# Designing a minibinder for a YbjN domain-containing protein

The target is a YbjN domain-containing protein from a Chloroflexota bacterium.

Target sequence: MSKLDPFLEHLRFLGYEVQPDEQYVRAYHPTRWNLLVREFRGGVLFTTFLGGSAYAKQHPEAYLALINALNRGATVARFYADKDNDLVMEAYWPGPYDRESFAQFMDLWDEDTREHLVQQRDAPRFFE

Starting binder: MRRRDEDADRAVLRYLVAVLPGSPLGRAAFDAWVDYKVDGADERVFRRRLRALRREFRRELRR

Predicted structure:
């Protein structure tokens, strides 16, 4: 039984369509971010992406200030721009699965990556 | 940015966050990102896929 199995079952309960592969799992959702799910350093790493705009490339200091604000406000997520100026949103679960704690983690993840992002005054210009 | 432009841009962001991820375009974009950033797909293929998806996204916004 894979270490990921209870996390994947919980994701299915939340409405994710889970597609396992050899190295990772893709999880799709009709209203939440799609997720890349991987075992990492004994825990579980959750990753998703949002496309950076031309404006983000043209205004790197402002883009980094936005990303800093997202990190300052986040509870479980971290944010960074990759080499293509796309936003990477990521969170790591270090321990074993626990239903109640993971439910809280997913709520905080959604808040960090969706509600907080939409609340940022300058966010609309940086994504496409 | 004028206030009307800010309202339009904000509506686009809300669409990107709430609607696009579950759509066929959003799934295709996610797959393109995973294929390239994780699986190491060719950069030229990635760029071509993204350009096509962004063209479709702009078409959707005009509707």
């Amino acid at each position: 039984m894979s270490k990921l199995d209870p996390f994947l079952e919980h994701l299915r309960f939340l409405g994710y369509e889970v597609q396992p592969d050899e190295q990772y799992v893709r999880a799709y959702h009709p209203t939440r971010w799609n997720l890349l799910v991987r075992e990492f350093r004994g825990g579980v790493l959750f990753t998703t992406f949002l496309g950076g705009s031309a404006y983000a490339k043209q205004h790197p200091e402002a883009y980094l200030a936005l990303i800093n604000a997202l990190n300052r406000g986040a509870t479980v997520a971290r944010f960074y721009a990759d080499k293509d100026n796309d936003l990477v949103m990521e969170a790591y679960w270090p321990g074993p699965y626990d239903r109640e704690s993971f439910a809280q983690f997913m709520d905080l993840w959604d808040e960090d990556t969706r509600e907080h992002l939409v609340q940022q005054r300058d966010a609309p210009r940086f994504f496409e | 940015m004028r206030r009307r432009d800010e309202d339009a841009d904000r509506a686009v962001l809300r669409y990107l966050v709430a609607v696009l991820p579950g759509s066929p375009l959003g799934r295709a974009a996610f797959d393109a990102w995973v294929d390239y950033k994780v699986d190491g797909a060719d950069e030229r293929v990635f760029r071509r896929r993204l350009r096509a998806l962004r063209r479709e996204f702009r078409r959707e916004l005009r509707r």

Every structure and outcome here is a model's prediction, and none has been tested by experiment.

## Helix 1 and the face of helix 2

Q: What do R10F, L16Q and D39N do to the starting binder, our first template?

A: In helix 1, R10 hydrogen-bonds to the target's backbone at V118, Q120 and R121, and L16 rests on its F127 and E128. In helix 2, D39 meets the target's Y24 and R26. The model finds this mutant about as likely to bind, so the template stays. F10 packs where arginine bonded, Q16 makes only faint contact, and N39 keeps the Y24 hydrogen bond without the R26 salt bridge. The lost polar contacts seem dispensable or offset.

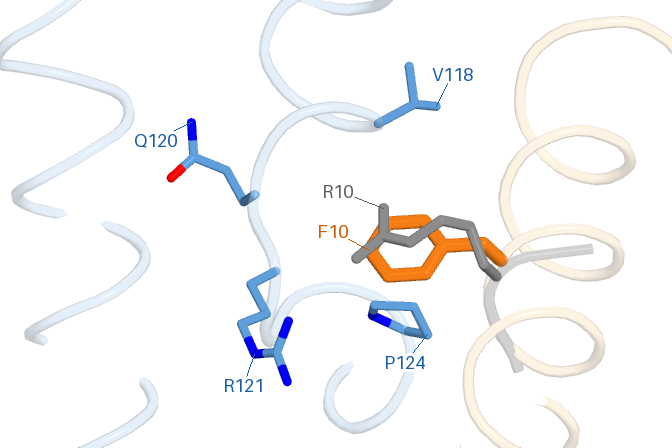
R10F beside target V118, Q120, R121 and P124, with the old side chain gray, the new one orange and target residues blue. In every panel, a dashed line is a polar contact in that particular model; only those that persist from model to model count as bonds in the text.

Q: How do V17L and Y36F fare?

A: V17 sits against the target's W33, R114 and V118, while Y36 hydrogen-bonds to its K83. Predicted binding becomes less likely. L17 finds no steady contact, and F36 lacks the hydroxyl for that bond. Even these conservative edits remove interactions, and either could be responsible.

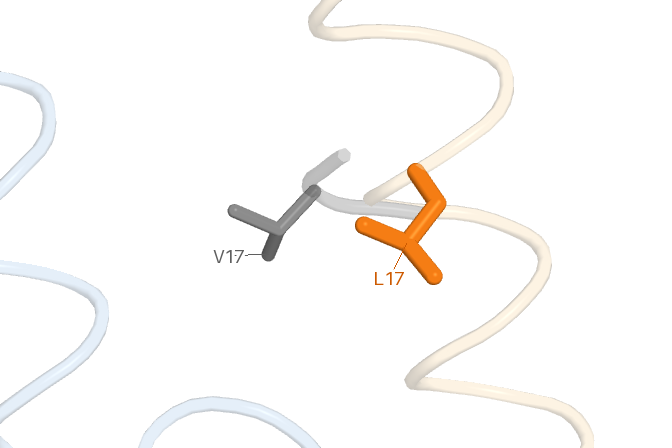
V17L, with the old binder laid onto the new pose and no target residue close enough to draw.

Q: What about L16A, G26N and R54F?

A: L16 touches the target's F127 and E128, G26 grazes its N34, and R54, in helix 3, forms a salt bridge with its E128. By the model, the mutant is less likely to bind. A16 loses contact, N26 adds little, and F54 meets E128 without pairing charges. The binder shifts and helix 1 slips off the target's P124, so the cause is hard to place.

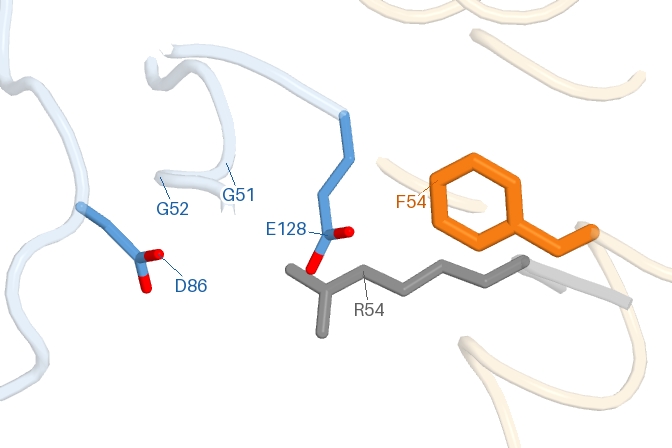
R54F with target G51, G52, D86 and E128.

Q: What follows from F30H and D31A, in the middle of helix 2?

A: F30 nestles among the target's R26, Y28, N34, L35, L36 and F49. D31 forms a salt bridge with that R26 and a hydrogen bond with Y28. The modelled chance of binding falls. In a shifted pose, H30 keeps only Y28 and N34, and A31 hardly reaches the target. A smaller, polar ring probably suits the greasy pocket less well, and alanine cannot replace the acid's bonds.

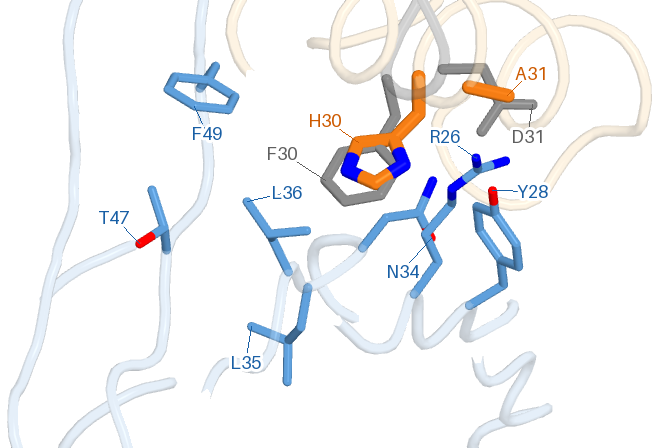
F30H and D31A among target R26, Y28, N34, L35, L36 and F49.

## The rim and the central pocket

Q: Do A18V and R47Q make a difference?

A: A18 brushes the target's P30 and T31. R47, in helix 3, pairs with the target's D84 but lies near its similarly charged K57. The predicted likelihood of binding is essentially unchanged. Both new side chains make only glancing contact. Removing an attraction and a repulsion together may cancel out.

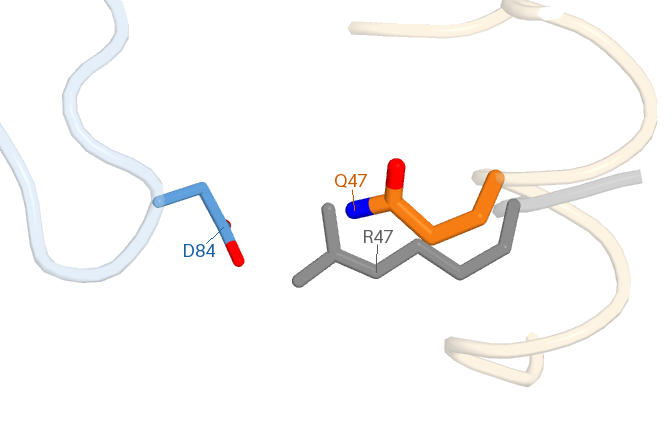
R47Q near target D84.

Q: How does the template respond to D9Q, F30V and D31P?

A: D9 leans on the target's P124, F30 fills the pocket by its L36 and F49, and D31 holds its R26 and Y28. This mutant is far less likely to bind, according to the model, which cannot place it with confidence. Valine probably underfills the pocket, while proline removes the acid and tends to disrupt a helix.

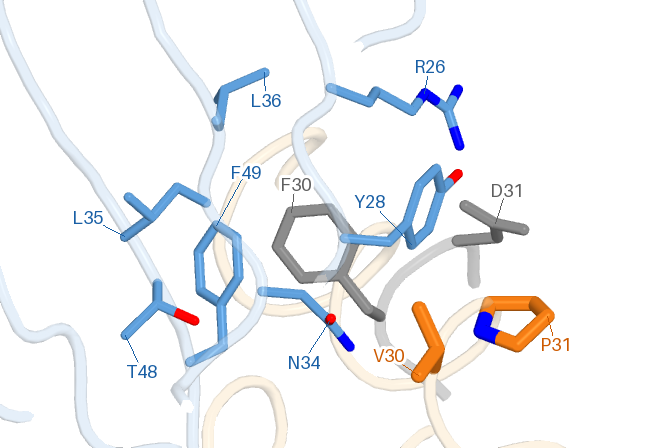
F30V and D31P laid onto the earlier design's pose, with target R26, Y28, L36 and F49.

Q: What happens with R14K and F46G?

A: R14 packs against the target's V118, and F46, in helix 3, only skims its D86. Binding is less likely in the prediction. K14 keeps the V118 contact and G46 has none, so the contacts explain little. Glycine may loosen the binder's own fold.

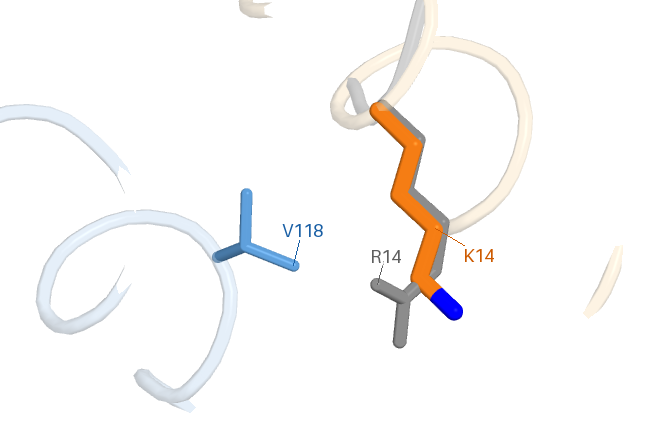
R14K against target V118.

Q: And F30A with Y36L and D39E?

A: Along helix 2, F30 occupies the central pocket, Y36 bonds to the target's K83, and D39 engages its Y24 and R26. The model rates binding much less likely and finds no reliable placement. Removing the ring at position 30 is a plausible cause, though the other edits may contribute.

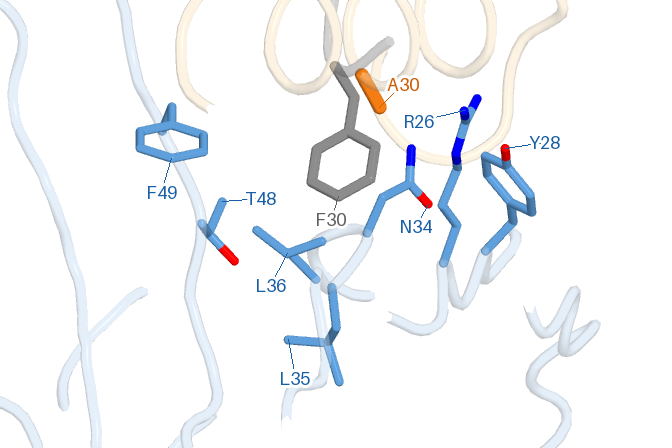
F30A with target R26, Y28, N34, L35, L36 and F49.

## Around the target's F49 and acidic patch

Q: What comes of G26Q and K37L?

A: G26 lies just within reach of the target's N34. K37 crosses the target's F49 to form salt bridges with its D82, D84 and D86. The mutant is predicted to be about as likely to bind as the template. L37 keeps only F49, while Q26 packs on the target's W33 and bonds to its F49 backbone. Those gains may compensate for the lost charge.

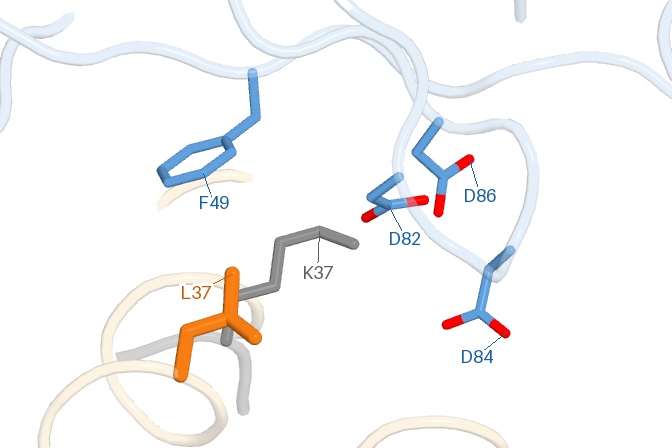
K37L beside target F49, D82, D84 and D86.

Q: Where do M1R, R10D and W33F lead?

A: M1 touches the target's R125, and R10 bonds to its backbone around Q120. The binder's W33 covers the target's F49, L50 and G51 and hydrogen-bonds to its D86. The modelled odds of binding hardly move. R1 and D10 have no lasting contacts, and F33 preserves the packing without the bond. An aromatic ring may be enough at position 33.

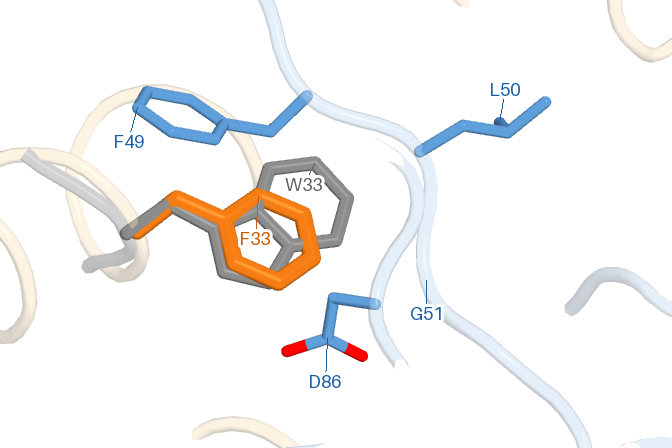
Binder W33F with target F49, L50, G51 and D86.

## The target's Y28–P30 stretch and its C-terminus

Q: What is the effect of R27W and R54H?

A: R27, in helix 2, pairs with the target's E17 and packs on its Y28; R54 pairs with its E128. By the model, this mutant is more likely to bind, and it becomes the template. W27 spreads over the target's Y28, H29 and P30, bonding to the H29 backbone, while H54 has no steady contact. The binder also shifts: helix 1 leaves the target's P124, and R14 reaches its G51, G52 and S53. The new seating may matter as much as the new ring.

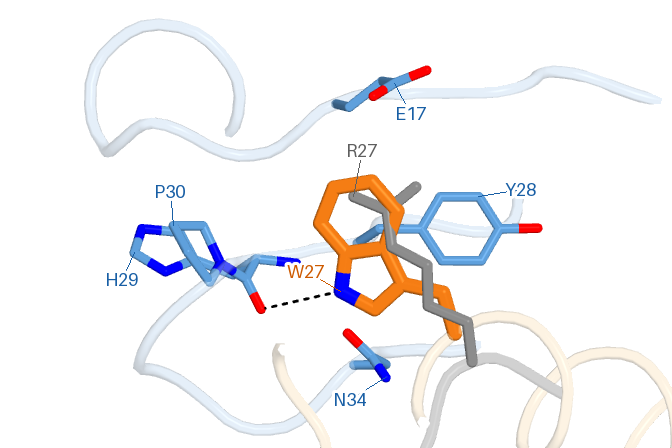
R27W with target E17, Y28, H29, P30 and N34.

Q: What do R14A and W27Q do to this template?

A: R14 now spans the target's G51–S53 loop and terminal F127 and E128, while W27 covers its Y28 to P30. The computed chance of binding drops. A14 loses contact, Q27 retains only Y28, and helix 1 returns toward the target's P124. Both smaller side chains give up surface that probably supported the pose.

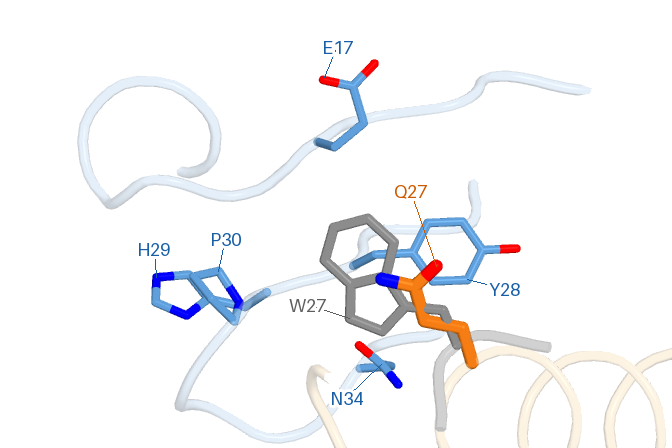
W27Q with target E17, Y28, H29, P30 and N34.

Q: How about G22W and Y36H?

A: G22, in the loop after helix 1, grazes the target's H29 and P30, and Y36 now just brushes its D84. The model considers the mutant far less likely to bind. W22 packs on P30 and H36 bonds to D84, but the binder moves and R14 leaves the target's G51–S53 loop. The binder's turn may need glycine's flexibility.

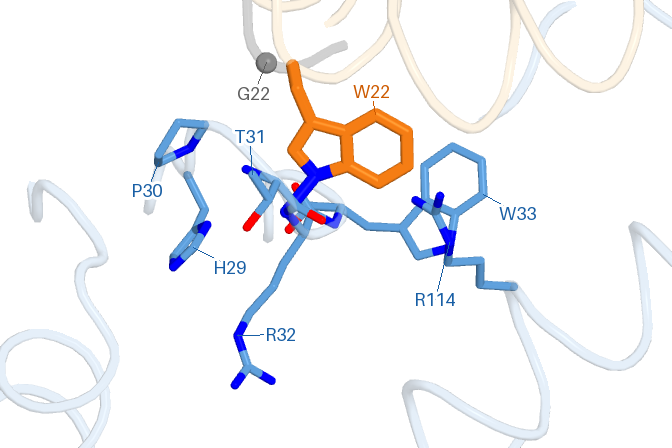
G22W near target H29, P30, T31 and R32.

## The length of helix 2

Q: What results from W27R, W33Y and K37R?

A: W27 lies over the target's Y28 to P30, the binder's W33 covers target F49 to G51 and D86, and K37 pairs with the acidic patch. Predicted binding becomes more likely, and all these edits join H54 in the template. The restored R27 regains the target's E17, Y33 packs on its F49 and bonds to its G51 backbone, and R37 pairs with its D82 and D84. R14 adds a bond to the target's F127 backbone. These polar contacts may help, though no edit can be credited alone.

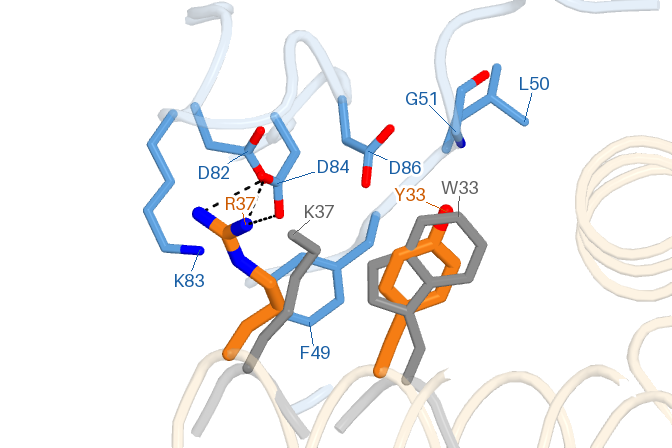
Binder K37R and W33Y with target F49, G51, D82, K83, D84 and D86.

Q: What do G26D and F30Y change?

A: G26 is at the edge of the target's N34, and F30 sits among its R26, N34, L35, L36 and F49. The modelled likelihood of binding falls sharply. D26 adds little. Y30 bonds to the target's L35 and L36 backbone but loses F49, and R14 is displaced as the binder shifts. Accommodating the extra hydroxyl may pull the ring out of place.

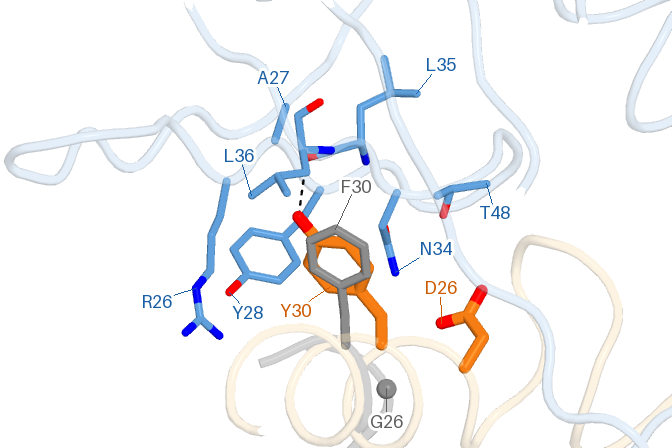
F30Y and G26D with target R26, Y28, N34, L35 and L36.

## Helix 1 and the connecting loop

Q: How does a mutant with A18F, G26A and R27G do?

A: A18 packs on the target's W33 and makes a backbone hydrogen bond with its R114. G26 skims the target's N34, and R27 holds its E17 and Y28. Binding is much less likely, the model predicts. The pose changes, with F18 ending up at the target's E128; A26 adds little and G27 loses the salt bridge. Bulk at position 18 may dislodge helix 1, while glycine may weaken helix 2.

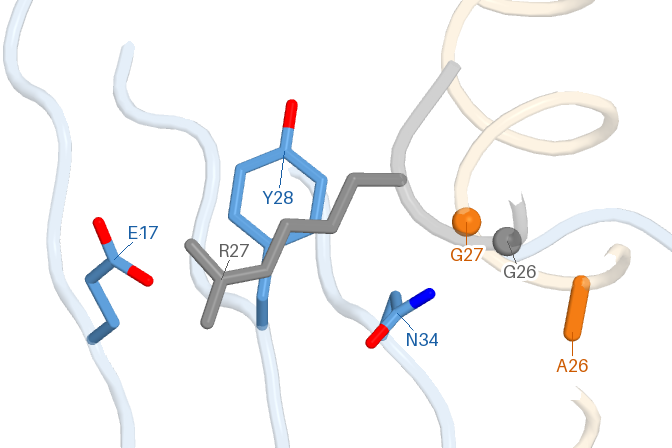
R27G and G26A near target E17, Y28 and N34.

Q: What about A8D, L13F and D39F?

A: Neither A8 nor L13 has a steady target contact in this template, while D39 hydrogen-bonds to the target's Y24. The mutant comes out far less likely to bind in the model. D8 stays clear, and F39 packs on Y24 without bonding. F13 gains broad contact with the target's L117, V118, A123, P124 and F127, but R14 loses its hold as the binder shifts. The added packing may come at the expense of a better pose.

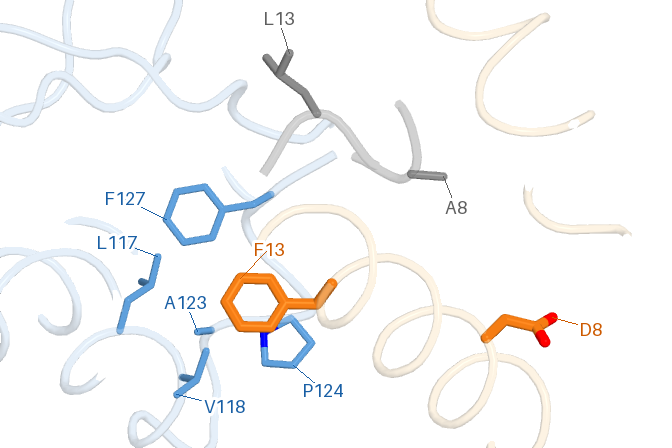
L13F and A8D, with the old binder laid onto the new pose, beside target L117, V118, A123, P124 and F127.

Q: What happens with P21I and R37Q?

A: P21 touches the target's T31 and makes a backbone hydrogen bond with its N34; R37 pairs with its D82 and D84. Predicted binding becomes far less likely. I21 reaches the target's T31 to W33 and R114 but loses the backbone bond, and Q37 trades salt bridges for a hydrogen bond to D82. R14 is displaced again. Since K37L was tolerated in an earlier mutant, losing the rigid proline may matter more than losing the charge.

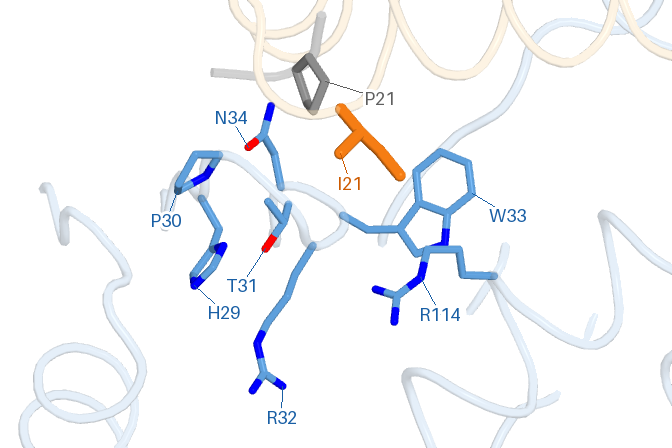
P21I with target T31, R32, W33, N34 and R114.

## What this target wants

The best design overall carries W33Y, K37R and R54H. The model places it confidently and rates it more likely to bind than the starting binder.

Final binder: MRRRDEDADRAVLRYLVAVLPGSPLGRAAFDAYVDYRVDGADERVFRRRLRALHREFRRELRR

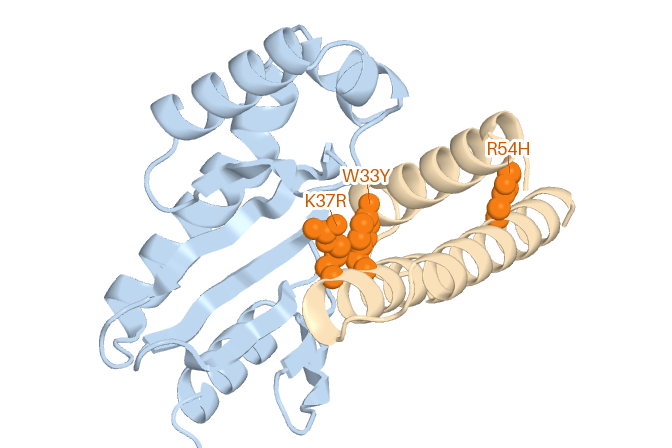
The final complex, with the target pale blue, the binder pale orange and side chains that differ from the start as orange spheres.

The predictions favor an interface built on helix 2, with phenylalanine at position 30 by the target's L36 and F49. Every mutant replacing it fares worse, though each carries other edits. Around it, they favor an acid at 31 for the target's R26 and Y28, an aromatic ring at 33 over its F49, and arginine or tryptophan at 27 against its Y28. A positive side chain at 37 suits the target's acidic patch, although it may not be essential. The best design also keeps V34 and V38 against the target's Y24 and L36, and Y36 bonded to its K83 and D84.

On helix 1, the favored pose has R14 reaching the target's G51, S53 and C-terminus, with compact V17 and A18 against the target's W33. The binder's P21 and G22 appear worth preserving. The predictions argue against proline or glycine within the helices, and against added bulk at 13, 18, 21 or 22: mutants with larger side chains there can gain local contacts while losing the favored pose.